Antibody Fv design against a bacterial DUF4926 domain-containing protein

Target sequence: MNFKELETVVLNRDLPEHRLRQGDLGAVVHVYEPDGLEVEFVSASGKTEALVTLKSSDVRAVADGDLVAVRRLDRSA

Starting design: VH: EVQLVESGGGLVQPGGSLRLSCAASGFTFDDYIIHWVRQAPGKGLEWVASIFADNGRTSYADSVKGRFTISADTSKNTAYLQMNSLRAEDTAVYYCARFYQVTRRVKDKTAYWGQGTLVTVSS VL: DIQMTQSPSSLSASVGDRVTITCRASQSDTFAFAWYQQKPGKAPKLLIYSATSLESGVPSRFSGSRSGTDFTLTISSLQPEDFATYYCQQKDGTTYVYTFGQGTKVEIK

The two are predicted to dock like this:
């Protein structure tokens, strides 16, 4: 699946080193050839929680039927 | 204009401590990851540590983990590198740098480096 | 554990020569890849970002390419100001660790 800059994506796997879980929303901020993405994960307050280089297979597009929910972050680092 | 100015280098004995400063200007400090990169005399570049002031996230090279601490004071637009338990192999020019970076808020993606500050660890 | 092998460690060339420098990354998922130029007594200067993209103000004789885990910097026609040391750099996307290659010194023949 091809993604474009500023597209909202859904994380497909946990990234515990970033305190991120499958289902977390991110924004594509850069597209790398052939199948890499720079993805920014932002808290509801606008703070950047993580800026992560991922394979495109690590995310999916937002789909019909997705419900946005609030998940509180683990503060333990 | 964007500037990064390192300071705090000097001569220190093995086992000693030193704190480097990187004063930033000309850009929104919190929007960028700030890096320390070192270069031993006649040797190549070695990434040392990074901090993203917006979220406090830090990262360290294995060679310095547990001995060096990177931090930032956003009110002063300054990053710091606290170096403890210094060894002879830590002798290097230490650069403060901003690498190519894309975020939702970044207006200027250009990389910038300071001029470096020399740290000499010798008895 | 990200490792990079940059080759050659040095080369001699004449003005007008085509020069190629390679870095091999240890992992196939390397994307945030860059090339830097450094002259003696100066801080490094970014040439190429995202493996193939030319930084603003960098002459078009510089280009970058990738094939799998092999990354190449090419100078199509070497100029007097290009005698310098060149470094590759990569970022591990999940650990936020950066690695530079050991450098390639390009010297006048």

The site spanned strands carrying Val29, His30, Tyr32, Glu38, Glu40 and Glu49 to Lys55, with loops around His18, Asp35 and Thr48. Residues prefixed H: or L: belong to the antibody's heavy or light chain, unprefixed residues belong to the target, and numbering is sequential along each chain. Every structure and outcome here was computed, and none was measured.

Trial 1. L:F31M and L:Y96N were tried together. L:Phe31 in CDR-L1 had lain against Tyr32, Glu33, Asp35, Gly36, Thr53 and Lys55, while L:Tyr96 in CDR-L3 only grazed Leu51. The pair came out behind the starting design in the prediction. Methionine kept just Tyr32 and Gly36, and asparagine made little contact. Losing the broad aromatic face was a plausible cause, though neither edit was isolated.

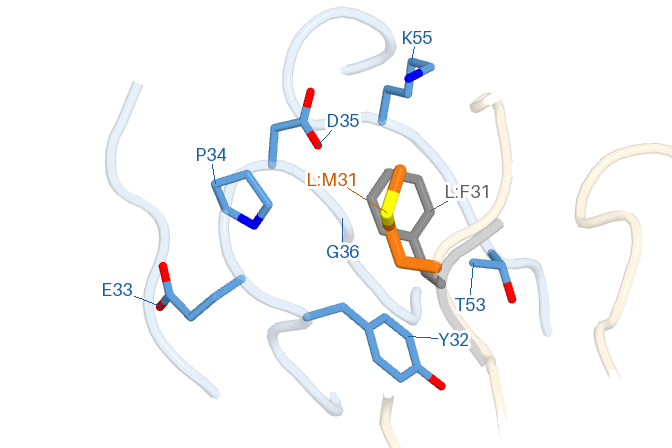
L:F31M near Tyr32, Gly36 and Thr53, with the old side chain gray, the new one orange and target residues blue. Each close-up shows one of several predicted models, with close polar atoms joined by dashes; the discussion ignores those that don't recur across predictions.

Trial 2. The edits were H:R57L, L:D29Y, L:S50G and L:Y96R. H:Arg57 in CDR-H2 had hydrogen-bonded to His18 and the Glu17 backbone, L:Asp29 had touched Lys55, L:Ser50 had bonded to His30 and touched Tyr32, and L:Tyr96 had skimmed Leu51. The set was computed to be unfavorable. Leucine rested on His18 and Arg19, tyrosine stayed on Lys55, and the new arginine bonded to the Glu17 backbone. Glycine gave up the His30 bond, one possible cost among several.

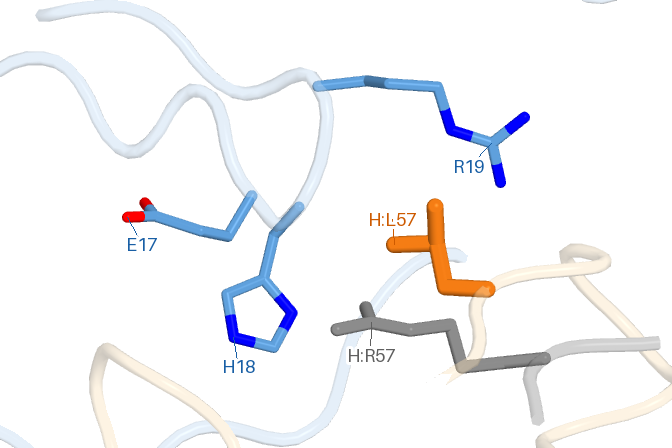
H:R57L beside Glu17, His18 and Arg19.

Trial 3. H:I33L changed a residue at the fringe of Leu51, and H:D54W replaced a hydrogen-bond partner of Thr48. The prediction was about level with the running best, and neither edit was kept. Leucine had no steady contact, while tryptophan leaned on Lys47 and bonded to Glu49, perhaps offsetting the lost Thr48 bonds.

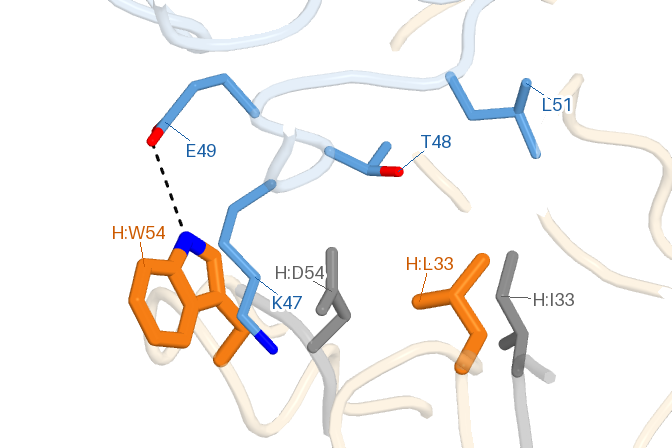
H:D54W and H:I33L with Lys47, Thr48, Glu49 and Leu51.

Trial 4. L:Y96D alone put a negative charge where tyrosine had brushed Leu51. It made little computed difference and was not kept. Aspartate only skimmed His18 and Leu51, suggesting that this position contributed little at that stage and pointing toward L:F31M as the cost in trial 1.

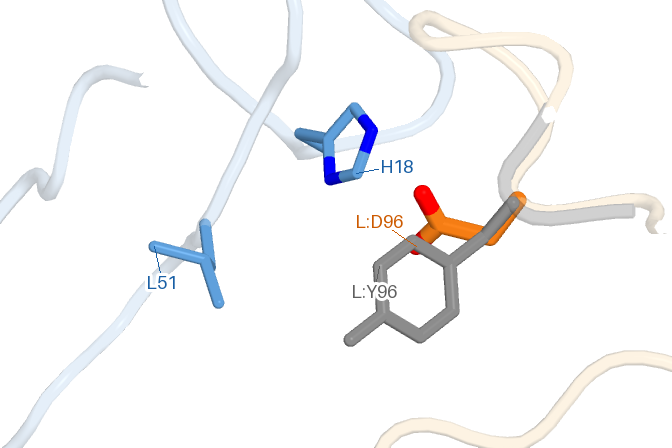
L:Y96D near His18 and Leu51.

Trial 5. H:V102F enlarged a CDR-H3 residue that sat on Val29 and His30. It came out ahead in the prediction and became the running best. Phenylalanine kept the same partners, and its ring probably covered the valine and the flat histidine more fully.

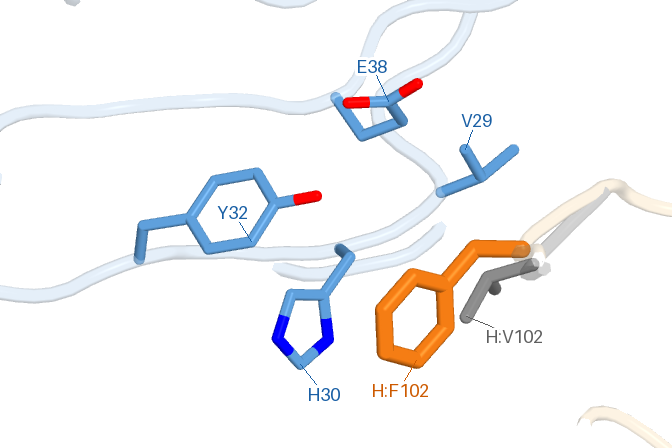
H:V102F with Val29, His30, Tyr32 and Glu38.

Trial 6. L:F31R replaced the ring lying across Tyr32, Asp35, Gly36, Thr53 and Lys55. The edit was computed to be unfavorable. Arginine formed a salt bridge with Asp35 but otherwise held only Tyr32. As with methionine, a flexible chain covered less of the patch, and the charge pair apparently could not compensate.

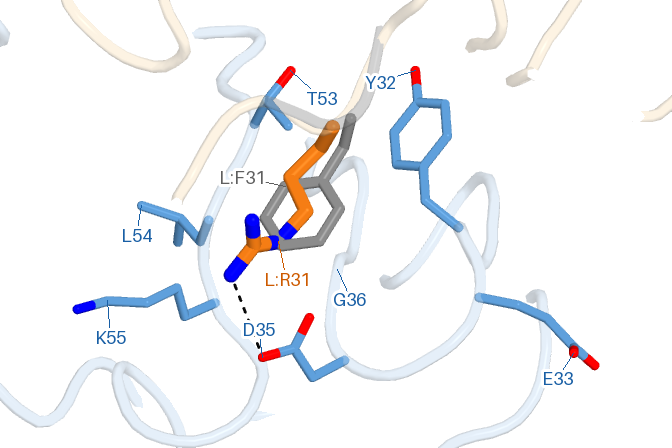
L:F31R near Tyr32, Asp35, Thr53 and Lys55.

Trial 7. H:F102P, L:A32G, L:F33K and L:K91R came together. H:Phe102 had covered Val29 and His30, L:Ala32 had touched Tyr32, L:Phe33 had no steady target contact, and L:Lys91 had engaged Glu38 and Thr53. This design came out far behind in the prediction. Proline retained both partners and added Glu38, arginine preserved the lysine's interactions, glycine nearly lost Tyr32, and the new lysine stayed off the target. These contacts hardly explained so large a drop. Proline may have distorted CDR-H3, or the charge at L:Lys33 may have disturbed the antibody's own packing.

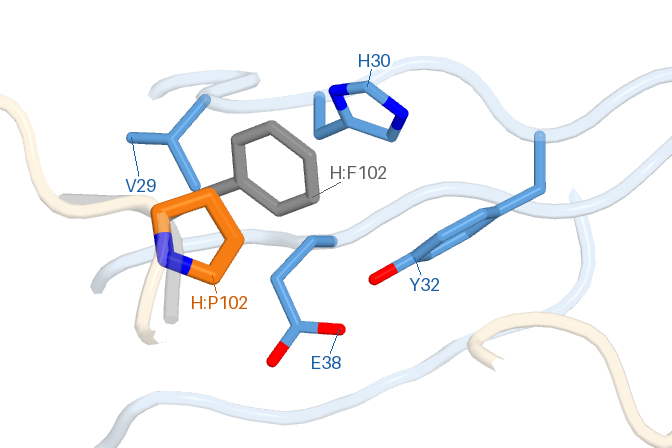
H:F102P with Val29, His30, Tyr32 and Glu38.

Trial 8. H:R57Y and L:T94I both altered residues at the His18 loop. H:Arg57 had bonded to Glu17 and His18, and L:Thr94 in CDR-L3 had bonded to His18 through its own backbone. Together they were computed to be favorable and were carried forward. Tyrosine lay against His18, while isoleucine kept the backbone bond and added contact with Leu15 and Glu17. L:Tyr96 also gained a bond to Glu38. Extra nonpolar cover on the loop likely helped, though neither edit could be credited alone.

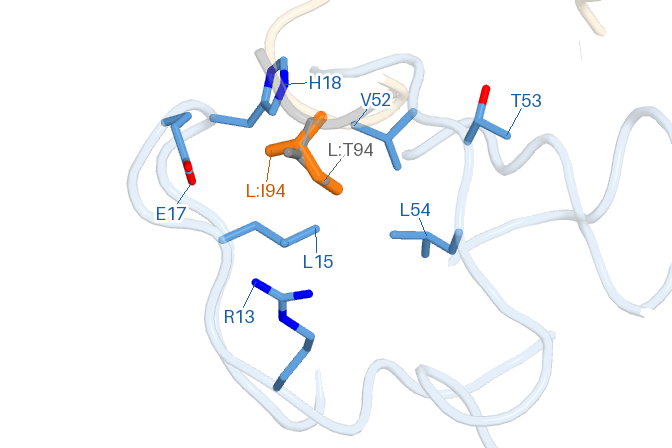
L:T94I among Leu15, Glu17, His18 and Val52.

Trial 9. L:A32N put an amide in place of the methyl group touching Tyr32. In the prediction it came out behind the running best. Asparagine scarcely reached Tyr32, and L:Tyr96 lost Glu38 and Val52. In this setting, the amide seemed to give up a small packing contact without finding a hydrogen-bond partner.

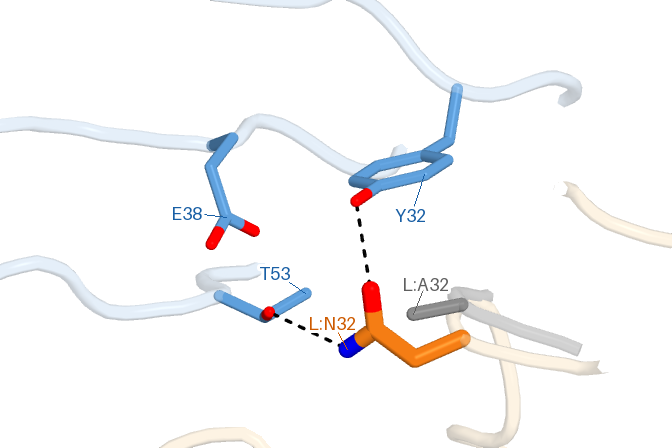
L:A32N near Tyr32, Glu38 and Thr53.

Trial 10. L:D29N neutralized the residue against Lys55, and L:G93S added a side chain where glycine bonded to Thr53, backbone to backbone. The computed effect was unfavorable. Both contacts survived and serine also packed against Thr53, but L:Lys91 and L:Tyr96 lost their links to Glu38. Weaker attraction to Lys55 or a shift in CDR-L3 could have been responsible.

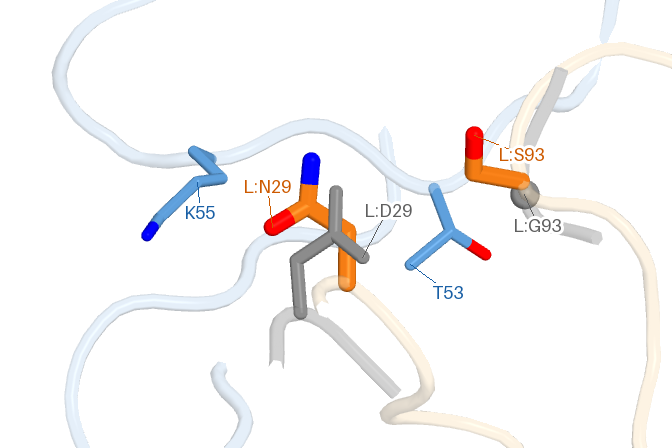
L:G93S and L:D29N with Thr53 and Lys55.

Trial 11. L:T30V changed a CDR-L1 residue with no steady target contact. The prediction stayed about even, and the edit was left out. Valine, similar in shape to threonine, also stayed clear of the target.

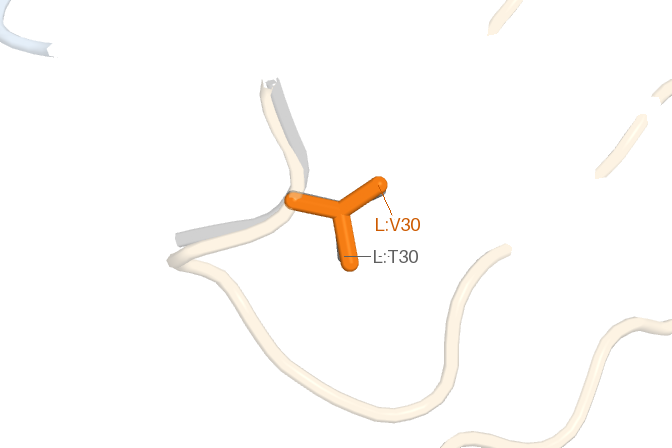
L:T30V, with no target residue close enough to be drawn.

Trial 12. H:F52L removed the CDR-H2 ring against Thr48, and L:I94L reshaped the side chain on Leu15 and Glu17. The combination came out behind in the prediction. L:Leu94 kept those contacts and added Val52, but H:Leu52 only grazed Thr48, and H:Arg104 lost its salt bridge with Glu40. The thinner heavy-chain contact seemed the likelier cost, though the edits were not separated.

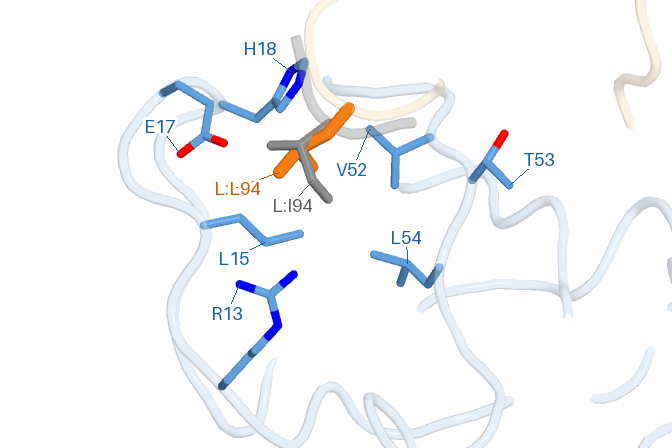
L:I94L among Leu15, Glu17, His18 and Val52.

Trial 13. The edits were H:D54N, H:F102Y, L:G93T and L:I94T. H:Asp54 had by then paired with Lys47 as well as the Thr48 backbone, H:Phe102 had covered Val29 and His30, L:Gly93 had bonded to Thr53, and L:Ile94 had held Leu15, Glu17 and His18. The group was computed to be unfavorable. Tyrosine added Tyr32 and a bond to His30, while asparagine kept the Thr48 bond without the salt bridge. The two threonines lost the backbone bonds to Thr53 and His18, and that loosening of CDR-L3 may have outweighed the gains.

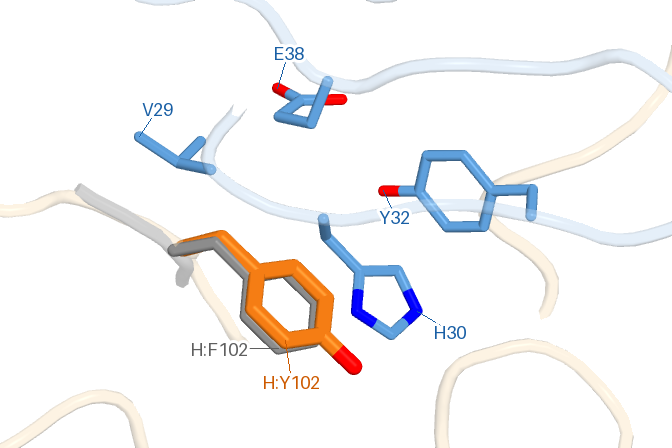
H:F102Y with Val29, His30, Tyr32 and Glu38.

Trial 14. H:D54S, L:A32N, L:E55A and L:Y98A were combined. H:Asp54 had engaged Lys47 and Thr48, L:Ala32 had touched Tyr32, and the other two had no steady target contact. The design came out ahead in the prediction and became the running best. Serine kept the Thr48 backbone bond but not the salt bridge, H:Phe52 spread onto Ala50 and Leu51, and both alanines stayed off the target. Unlike in trial 9, L:Asn32 bonded to Tyr32 and Thr53. The accompanying edits may have let the antibody settle so that the amide found partners, but no single edit could take the credit.

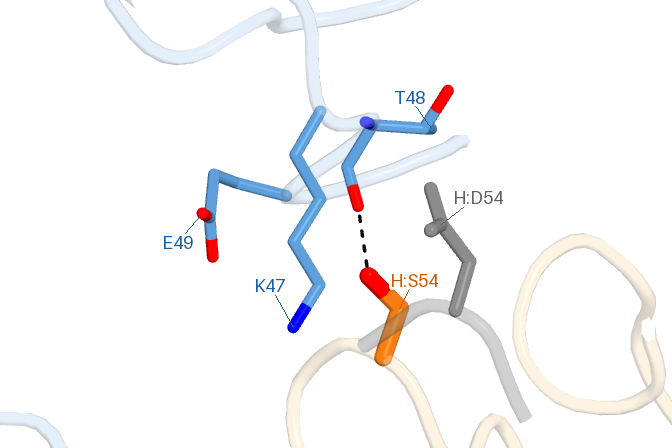
H:D54S near Lys47, Thr48 and Glu49.

Trial 15. H:F52Y added a hydroxyl to the ring on Thr48, Ala50 and Leu51, and H:D108T changed a CDR-H3 residue without steady target contact. The pair was computed to be roughly neutral and was not kept. Tyrosine held the same partners and threonine made no steady contact, suggesting that the ring mattered more than its hydroxyl.

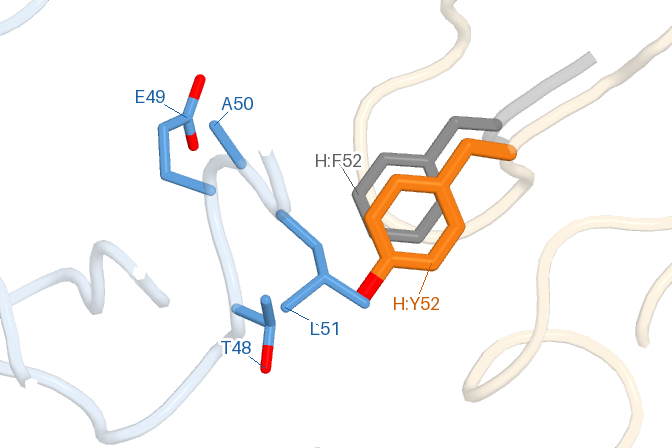
H:F52Y against Thr48, Ala50 and Leu51.

The best design overall came from trial 14, with a confidently predicted interface and a computed standing far ahead of the start. It carried H:D54S, H:R57Y, H:V102F, L:A32N, L:E55A, L:T94I and L:Y98A.

Final design: VH: EVQLVESGGGLVQPGGSLRLSCAASGFTFDDYIIHWVRQAPGKGLEWVASIFASNGYTSYADSVKGRFTISADTSKNTAYLQMNSLRAEDTAVYYCARFYQFTRRVKDKTAYWGQGTLVTVSS VL: DIQMTQSPSSLSASVGDRVTITCRASQSDTFNFAWYQQKPGKAPKLLIYSATSLASGVPSRFSGSRSGTDFTLTISSLQPEDFATYYCQQKDGITYVATFGQGTKVEIK

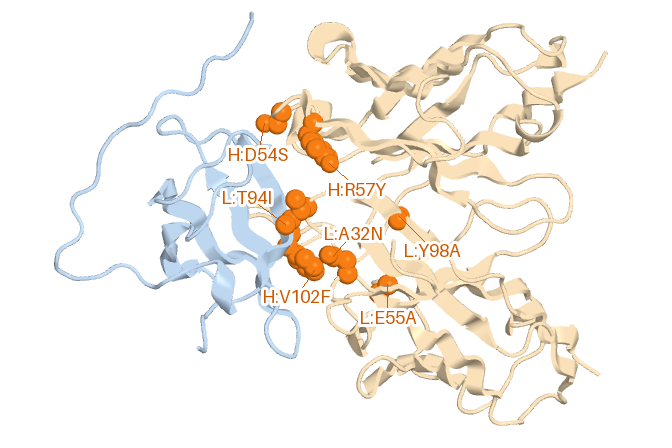
The whole final complex, with the target pale blue, the binder pale orange and side chains that differ from the start as orange spheres.

The predictions favored aromatic cover at several points on this target. The clearest cases were H:Phe102 on Val29 and His30, and L:Phe31 across Tyr32, Gly36, Thr53 and Lys55. Evidence from combined edits also supported a ring at H:52 over Thr48, Ala50 and Leu51, and H:Tyr57 with L:Ile94 at the His18 loop.

Polar contacts surrounded this packing in the final model. H:Arg104 paired with Glu40, H:Lys107 with Glu5 and L:Asp29 with Lys55, while L:Ser50 bonded to His30 and the backbones of L:Gly93 and L:Ile94 held Thr53 and His18. None of these bonds was tested in isolation. Serine sufficed at H:54, and asparagine at L:32 appeared in a favored design only where it bonded to Tyr32 and Thr53.

The predictions argued against trading L:Phe31 for a flexible side chain, even one offering a salt bridge. Less directly, they discouraged adding a side chain at L:93, shortening L:50 or L:32 to glycine, and introducing proline at H:102 or lysine at L:33.